# Nanobody variants against an EthD domain-containing protein

Target, an EthD domain-containing protein: MARMVVIYPTPENVEAFDRHYFEIHVPLAKKIPGLRKYEVSDGPIATPVGPSSIHRIGTLHFDDLAAIKKAFASPEGQAAAADRRLFAPDDSGVQMFLFDDRDV

Starting nanobody, numbered sequentially along the chain: QVQLQESGGGLVQPGGSLRLSCAASGFTVDDYAMSWVRQAPGEGREWVSDISAYLDIKYYADSVKGRFTIARDNVKNTLYLLMDSLKSDDTAVYYCARIDNDLLFPRRPAYWGQGTQVTVSS

Predicted starting complex, target first:
């Protein structure tokens, strides 16, 4: 199993971000080939040391890292990546992590 | 030492094709977002194309979409720009750049090559 975790800092306009994210981005992302599961954080994100500066965490599940690479080489993956630049530009502080996982 | 060396520019007629190369040394080209930027005479630098680290997510300026292809060869540690259907408006010096991403200076072009001239004329 592998995942792509996308972490969005709190945007200047939360309402506009959420509208675009759920009305446009999520439907585009659901078209990505090989996507097994797509989870998003719901409501405020807590930390043990105080308030979070993070607004939204999305988790996309795939069979392995190779499946993620193939997914983002596809037209659907490219379209979702292009859309992400519209509502969370590269200099917005958005972070993306890709990794395999295992049971321990 | 980080170095980027562009090559493959030249004179072509409209509708022609070129492949630009950017040989990287001092780092692994797959580990960084990489970019092509061009500068026409008397103008500022214009972004052309990006490729993401690892995933090969490819981005193109509207002016080149469908005609240009960014690609990476990890064996040769080289970035490419494949240019098809060239127009006179594509005449420029083309630069490759490595994009650094850290907490203080996210997504800044940190290293540039010397550039390679592309001239499209009839």
């Amino acid at each position: 199993m592998a995942r792509m975790v996308v972490i969005y800092p709190t945007p200047e306009n939360v309402e506009a971000f959420d509208r675009h994210y759920f009305e446009i981005h999520v439907p585009l992302a659901k078209k990505i080939p090989g996507l097994r599961k797509y989870e998003v954080s719901d409501g405020p994100i807590a930390t043990p040391v105080g308030p979070s500066s993070i607004h939204r965490i999305g988790t996309l599940h795939f069979d392995d890292l190779a499946a993620i690479k193939k997914a983002f080489a596809s037209p659907e993956g490219q379209a979702a990546a292009a859309d992400r630049r519209l509502f969370a530009p590269d200099d917005s502080g958005v972070q993306m992590f890709l990794f395999d996982d295992r049971d321990v | 030492q980080v170095q980027l060396q562009e090559s493959g520019g030249g004179l072509v007629q409209p509708g022609g094709s070129l492949r630009l190369s950017c040989a990287a040394s001092g780092f692994t080209v797959d580990d960084y977002a990489m970019s092509w930027v061009r500068q026409a005479p008397g103008e500022g630098r214009e972004w052309v194309s990006d490729i993401s680290a690892y995933l090969d997510i490819k981005y193109y300026a509207d002016s080149v979409k469908g005609r240009f292809t960014i690609a990476r060869d990890n064996v040769k540690n080289t970035l490419y720009l494949l240019m098809d259907s060239l127009k006179s408006d594509d005449t420029a010096v083309y630069y490759c750049a490595r994009i650094d991403n850290d907490l203080l200076f996210p997504r800044r072009p940190a290293y540039w090559g010397q550039g390679t001239q592309v001239t499209v004329s009839s």

All structures and binding effects described here come from computational prediction, not laboratory measurement.

Round 1. With I57V+Y59W in the binder's CDR2, predicted affinity increases relative to the starting design. The smaller Val57 keeps isoleucine's contacts with target Phe72 and Ala81. Tyr59 lies against target Ala81 and Arg85, whereas Trp59 here rests on Arg85, possibly offering it a broader aromatic face. Binder Leu103 also gains contact with target Gln95. The variant becomes the parent, the best design so far.

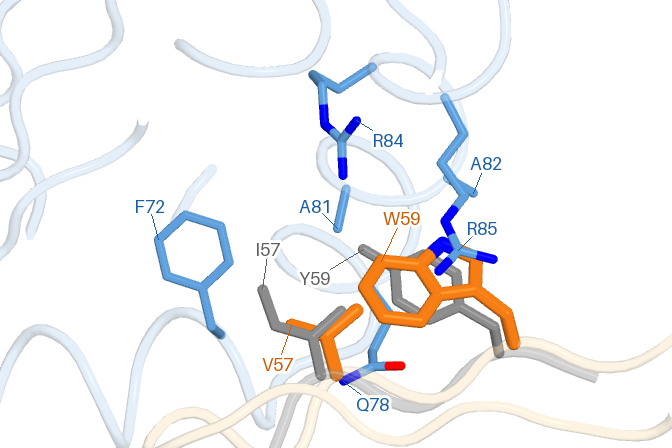
I57V+Y59W near target Phe72, Ala81 and Arg85, with old side chains gray, new ones orange and target residues blue. In every panel, a dashed line is a polar contact in that particular model; the text goes by what most predictions agree on, which may be fewer bonds.

Round 2. Taken together, K58T+P106R appears to favor binding in the model. Thr58 retains a backbone hydrogen bond to target Gln78. In CDR3, Pro106 has no steady partner, while Arg106 meets target Asp91, in an acidic loop that plausibly suits a positive side chain. Binder Phe105 gains target Gly93 and Gln95 as Leu103 leaves Gln95. Both replacements are carried forward.

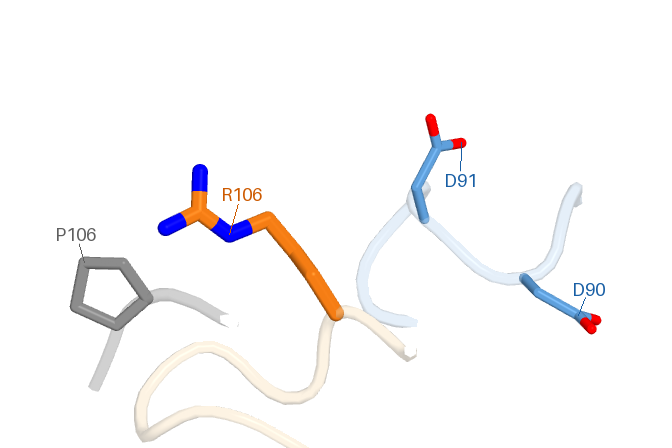
P106R beside target Asp90 and Asp91, with the old binder overlaid on the new pose.

Round 3. In silico, the Y54K+W59Y variant's affinity declines sharply relative to the parent. In CDR2, Tyr54 packs against target Lys69 and Leu98, but Lys54 only grazes Lys69. Tyr59 keeps both of Trp59's partners in this parent, target Ala81 and Arg85. Trading ring packing for a positive charge near Lys69 is a likely cost. The parent stays.

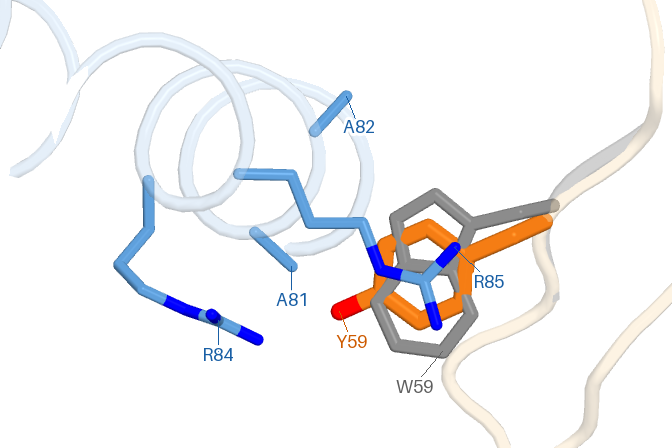
W59Y beside target Ala81, Ala82, Arg84 and Arg85.

Round 4. Placed in the parent, L55V+W59Q seems strongly unfavorable to predicted binding. Binder Leu55 nestles among target Ile68, Lys69, Phe72 and Leu98, of which the shorter valine reaches only Phe72. Gln59 keeps target Arg85 but loses Ala81. The pose shifts, and binder Asp50 loses its salt bridge to Arg85. Neither replacement is kept.

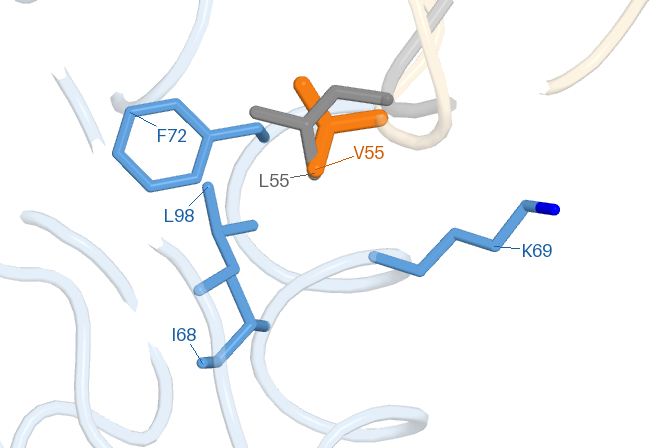
L55V among target Ile68, Lys69, Phe72 and Leu98.

Round 5. The W59Y+F105G variant is predicted to lose affinity for the target. Tyr59 still covers target Ala81 and Arg85 and adds Ala82. Phe105 lies against target Gly93 and Gln95, whereas glycine merely brushes Gly93 and Val94. The missing ring may explain the decline, and the parent is retained.

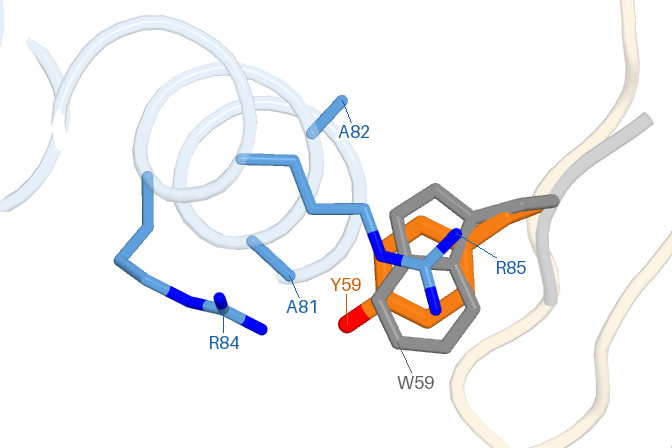
W59Y with target Ala81, Ala82, Arg84 and Arg85.

Round 6. Adding T58Y+R107S to the binder is expected to make binding tighter. Tyr58 keeps the backbone hydrogen bond to target Gln78 and adds packing against it, while binder Asp56 also gains a backbone bond there. Ser107 gives up arginine's salt bridge to target Asp90 but preserves the packing and backbone hydrogen bond. It also removes a positive charge near target Arg84, which may offset that loss. Both replacements enter the parent.

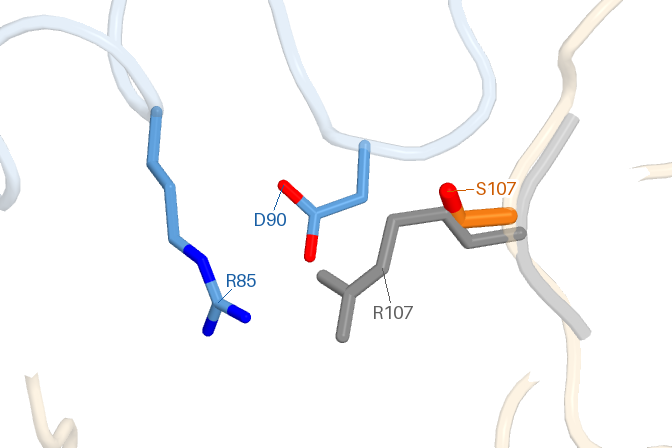
R107S near target Arg85 and Asp90.

Round 7. With W59E+F105H on the binder, computed affinity decreases greatly relative to the parent. Glu59 exchanges packing on target Ala81 and Arg85 for a salt bridge to Arg85, and His105 loses target Gly93 and Gln95. Binder Arg106 also leaves target Asp91. The new charge pair apparently cannot make up for these losses, and the variant is dropped.

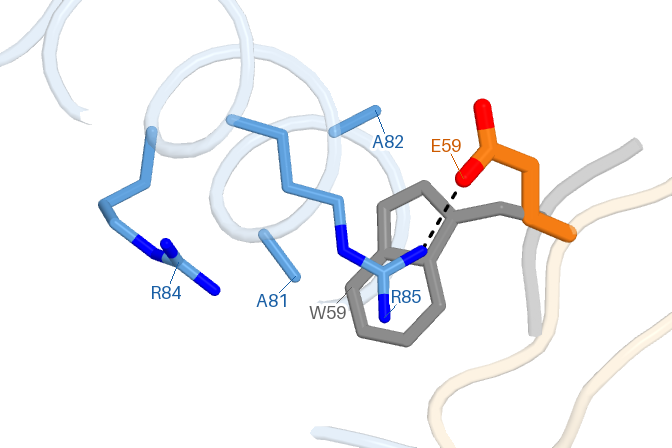
W59E beside target Ala81, Ala82, Arg84 and Arg85.

Round 8. As a pair, L104Y+R106H appears to strongly disfavor modelled binding. In CDR3, Leu104 scarcely reaches target Gly93, and Tyr104 finds no stable partner. His106 only skims target Asp90 through Gly93, where arginine rested on Asp91, and binder Ser107 loses Asp90. A shorter, mostly neutral histidine probably holds this acidic loop less well. The parent stands.

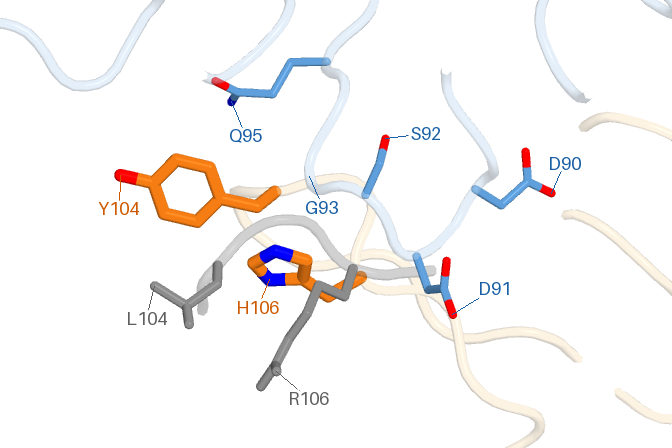
L104Y+R106H near target Asp90, Asp91, Ser92, Gly93 and Gln95.

Round 9. In silico, the affinity of W59Y+S107R declines relative to the parent. Tyr59 preserves the contacts with target Ala81 and Arg85. Arg107 restores the salt bridge to target Asp90 but again brings like charge near target Arg84. Either that repulsion or the smaller ring could be responsible, and neither replacement is kept.

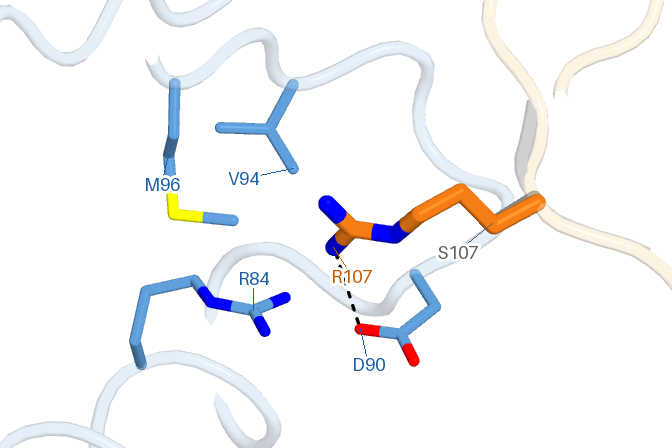
S107R near target Arg84, Asp90, Val94 and Met96.

Round 10. It seems that D50R+F105S, placed in the parent, is highly unfavorable to predicted binding. In CDR2, Asp50 pairs with target Arg85 despite lying near target Asp90, while Arg50 pairs with Asp90 instead. Ser105 loses the ring's contacts with target Gly93 and Gln95, the pose moves, and binder Ser107 separates from Asp90. The variant is set aside.

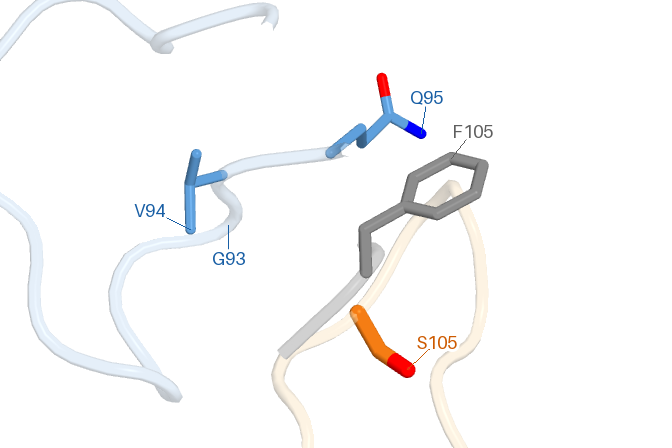
F105S beside target Gly93, Val94 and Gln95.

Round 11. The W59Y+F105G variant, now built on the round 6 parent, is again expected to lose affinity. Tyr59 retains target Ala81 and Arg85, while Gly105 replaces phenylalanine's packing with glancing contacts around target Gly93 and Gln95. This is again consistent with a useful ring at binder position 105. The parent is unchanged.

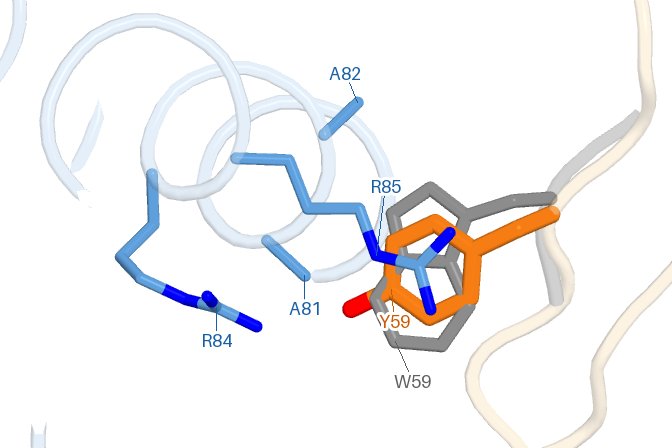
W59Y near target Ala81, Ala82, Arg84 and Arg85.

Round 12. Adding Y54N+V57T is predicted to make binding much weaker. In the parent, Tyr54 contacts target Lys69 and Leu98, and Val57 contacts target Phe72 and Ala81. Small polar side chains may suit these largely nonpolar contacts poorly, but the variant has no reliable pose to show this and is not kept.

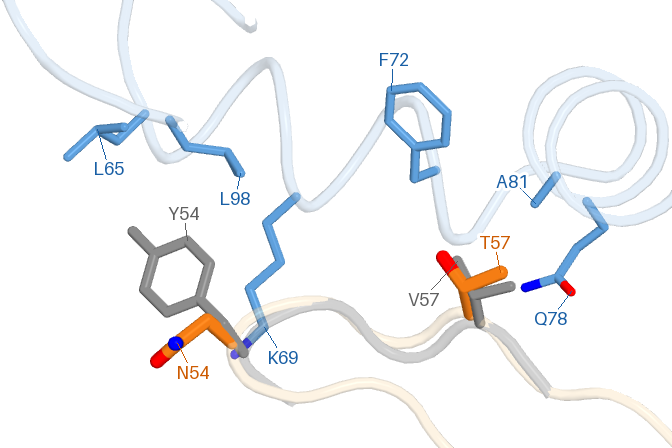
Y54N+V57T with target Lys69, Phe72, Ala81 and Leu98.

Round 13. With W59Y+R106G on the binder, predicted affinity falls far below the parent's. Tyr59 holds the same partners as tryptophan, but Gly106 loses target Asp91 and hardly reaches Asp90. Binder Phe105 and Tyr58 also lose their packing. The drop exceeds those with W59Y in rounds 9 and 11, suggesting that Arg106 helps seat CDR3. The parent remains.

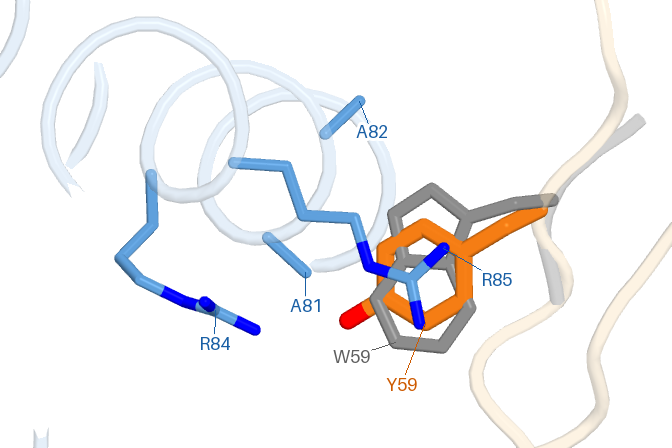
W59Y alongside target Ala81, Ala82, Arg84 and Arg85.

Round 14. Taken together, S107H+R108I in CDR3 appears to disfavor computed binding. His107 still touches target Asp90 but lacks serine's backbone hydrogen bond, and Ile108 loses arginine's faint contact with target Asp91. The missing bond or the reduced positive charge could account for this. Both replacements are discarded.

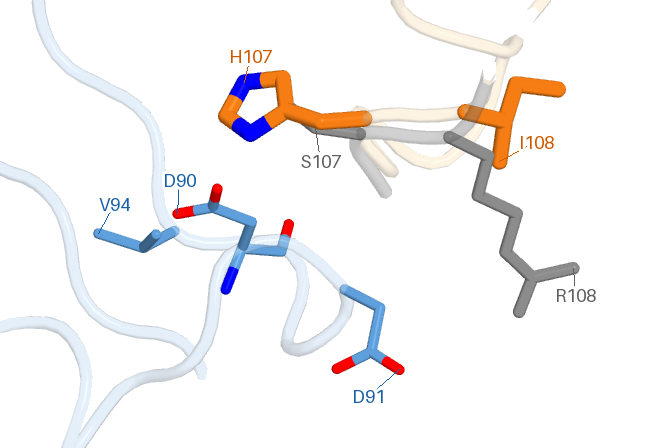
S107H+R108I near target Asp90, Asp91 and Val94.

Round 15. In silico, the V57L+Y58L variant's affinity declines steeply. Leu57 meets target Phe72 and Ala81 as valine does, and Leu58 keeps the backbone bond to target Gln78 without tyrosine's packing. These modest contact changes do not explain so large a loss. The parent is kept.

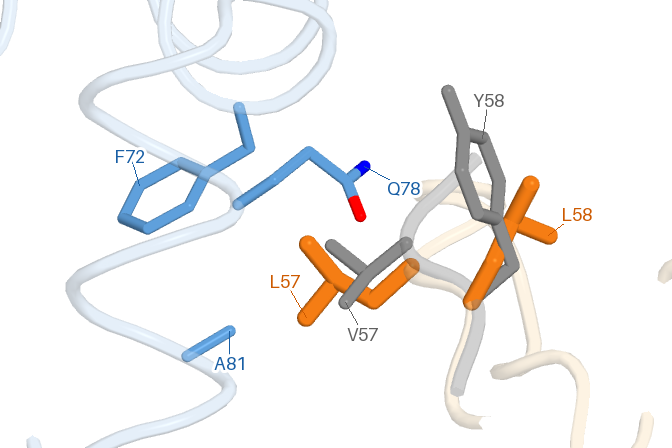
V57L+Y58L beside target Phe72, Gln78 and Ala81.

Round 16. Placed in the parent, Y54Q+W59S seems very unfavorable to modelled binding. It removes two rings, one lying on target Lys69 and Leu98, the other on target Ala81 and Arg85. Lost packing is a plausible cause, although the variant cannot be positioned with confidence. It is not carried forward.

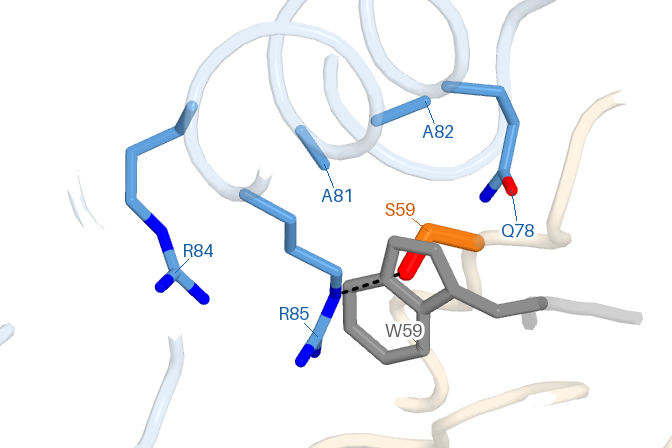
W59S with target Gln78, Ala81 and Arg85.

Round 17. The Y58D+W59S variant is predicted to lose much of its affinity. The parent's adjacent rings cover target Gln78, Ala81 and Arg85, a helical surface that two short polar side chains probably cannot span. No dependable pose emerges to test that reading, and the parent stays.

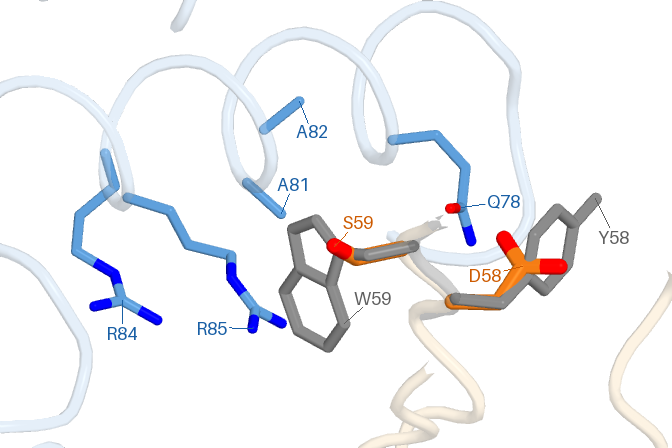
Y58D+W59S with target Gln78, Ala81 and Arg85.

The best design is the round 6 variant, which carries I57V+K58Y+Y59W+P106R+R107S. It is predicted to bind far better than the start, with moderate confidence in its interface.

Final nanobody: QVQLQESGGGLVQPGGSLRLSCAASGFTVDDYAMSWVRQAPGEGREWVSDISAYLDVYWYADSVKGRFTIARDNVKNTLYLLMDSLKSDDTAVYYCARIDNDLLFRSRPAYWGQGTQVTVSS

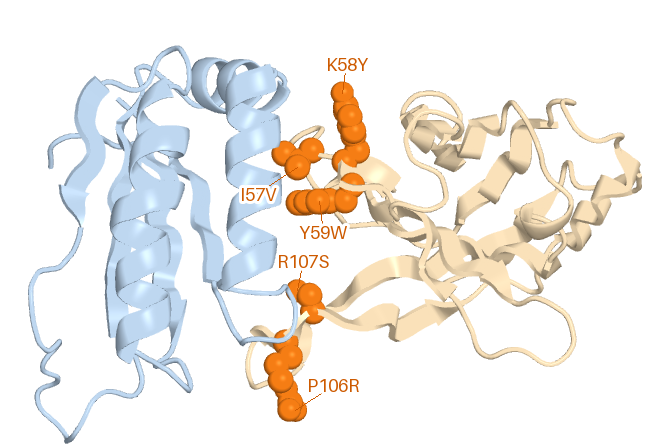
The final complex, with the target pale blue, the binder pale orange and side chains that differ from the start as orange spheres.

The predictions favor a binder whose CDR2 lays aromatic and aliphatic side chains across the target's helices. Binder Tyr54 and Leu55 cover the patch around target Lys69 and Leu98, and a compact Val57 meets target Phe72 and Ala81. The rings of binder Tyr58 and Trp59 span target Gln78 to Arg85, and the acidic Asp50 of the binder pairs with that arginine. In CDR3, the favored residues are an aromatic Phe105 against target Gly93 and Gln95, a basic Arg106 at target Asp91, and a small Ser107 whose backbone bonds to target Asp90.

Because every round pairs two replacements, these individual preferences are inferences. The predictions argue against variants that remove the binder's rings at 54, 58, 59 or 105, shorten Leu55, replace Arg106 or reverse the charge at 50, even when a new salt bridge forms in exchange.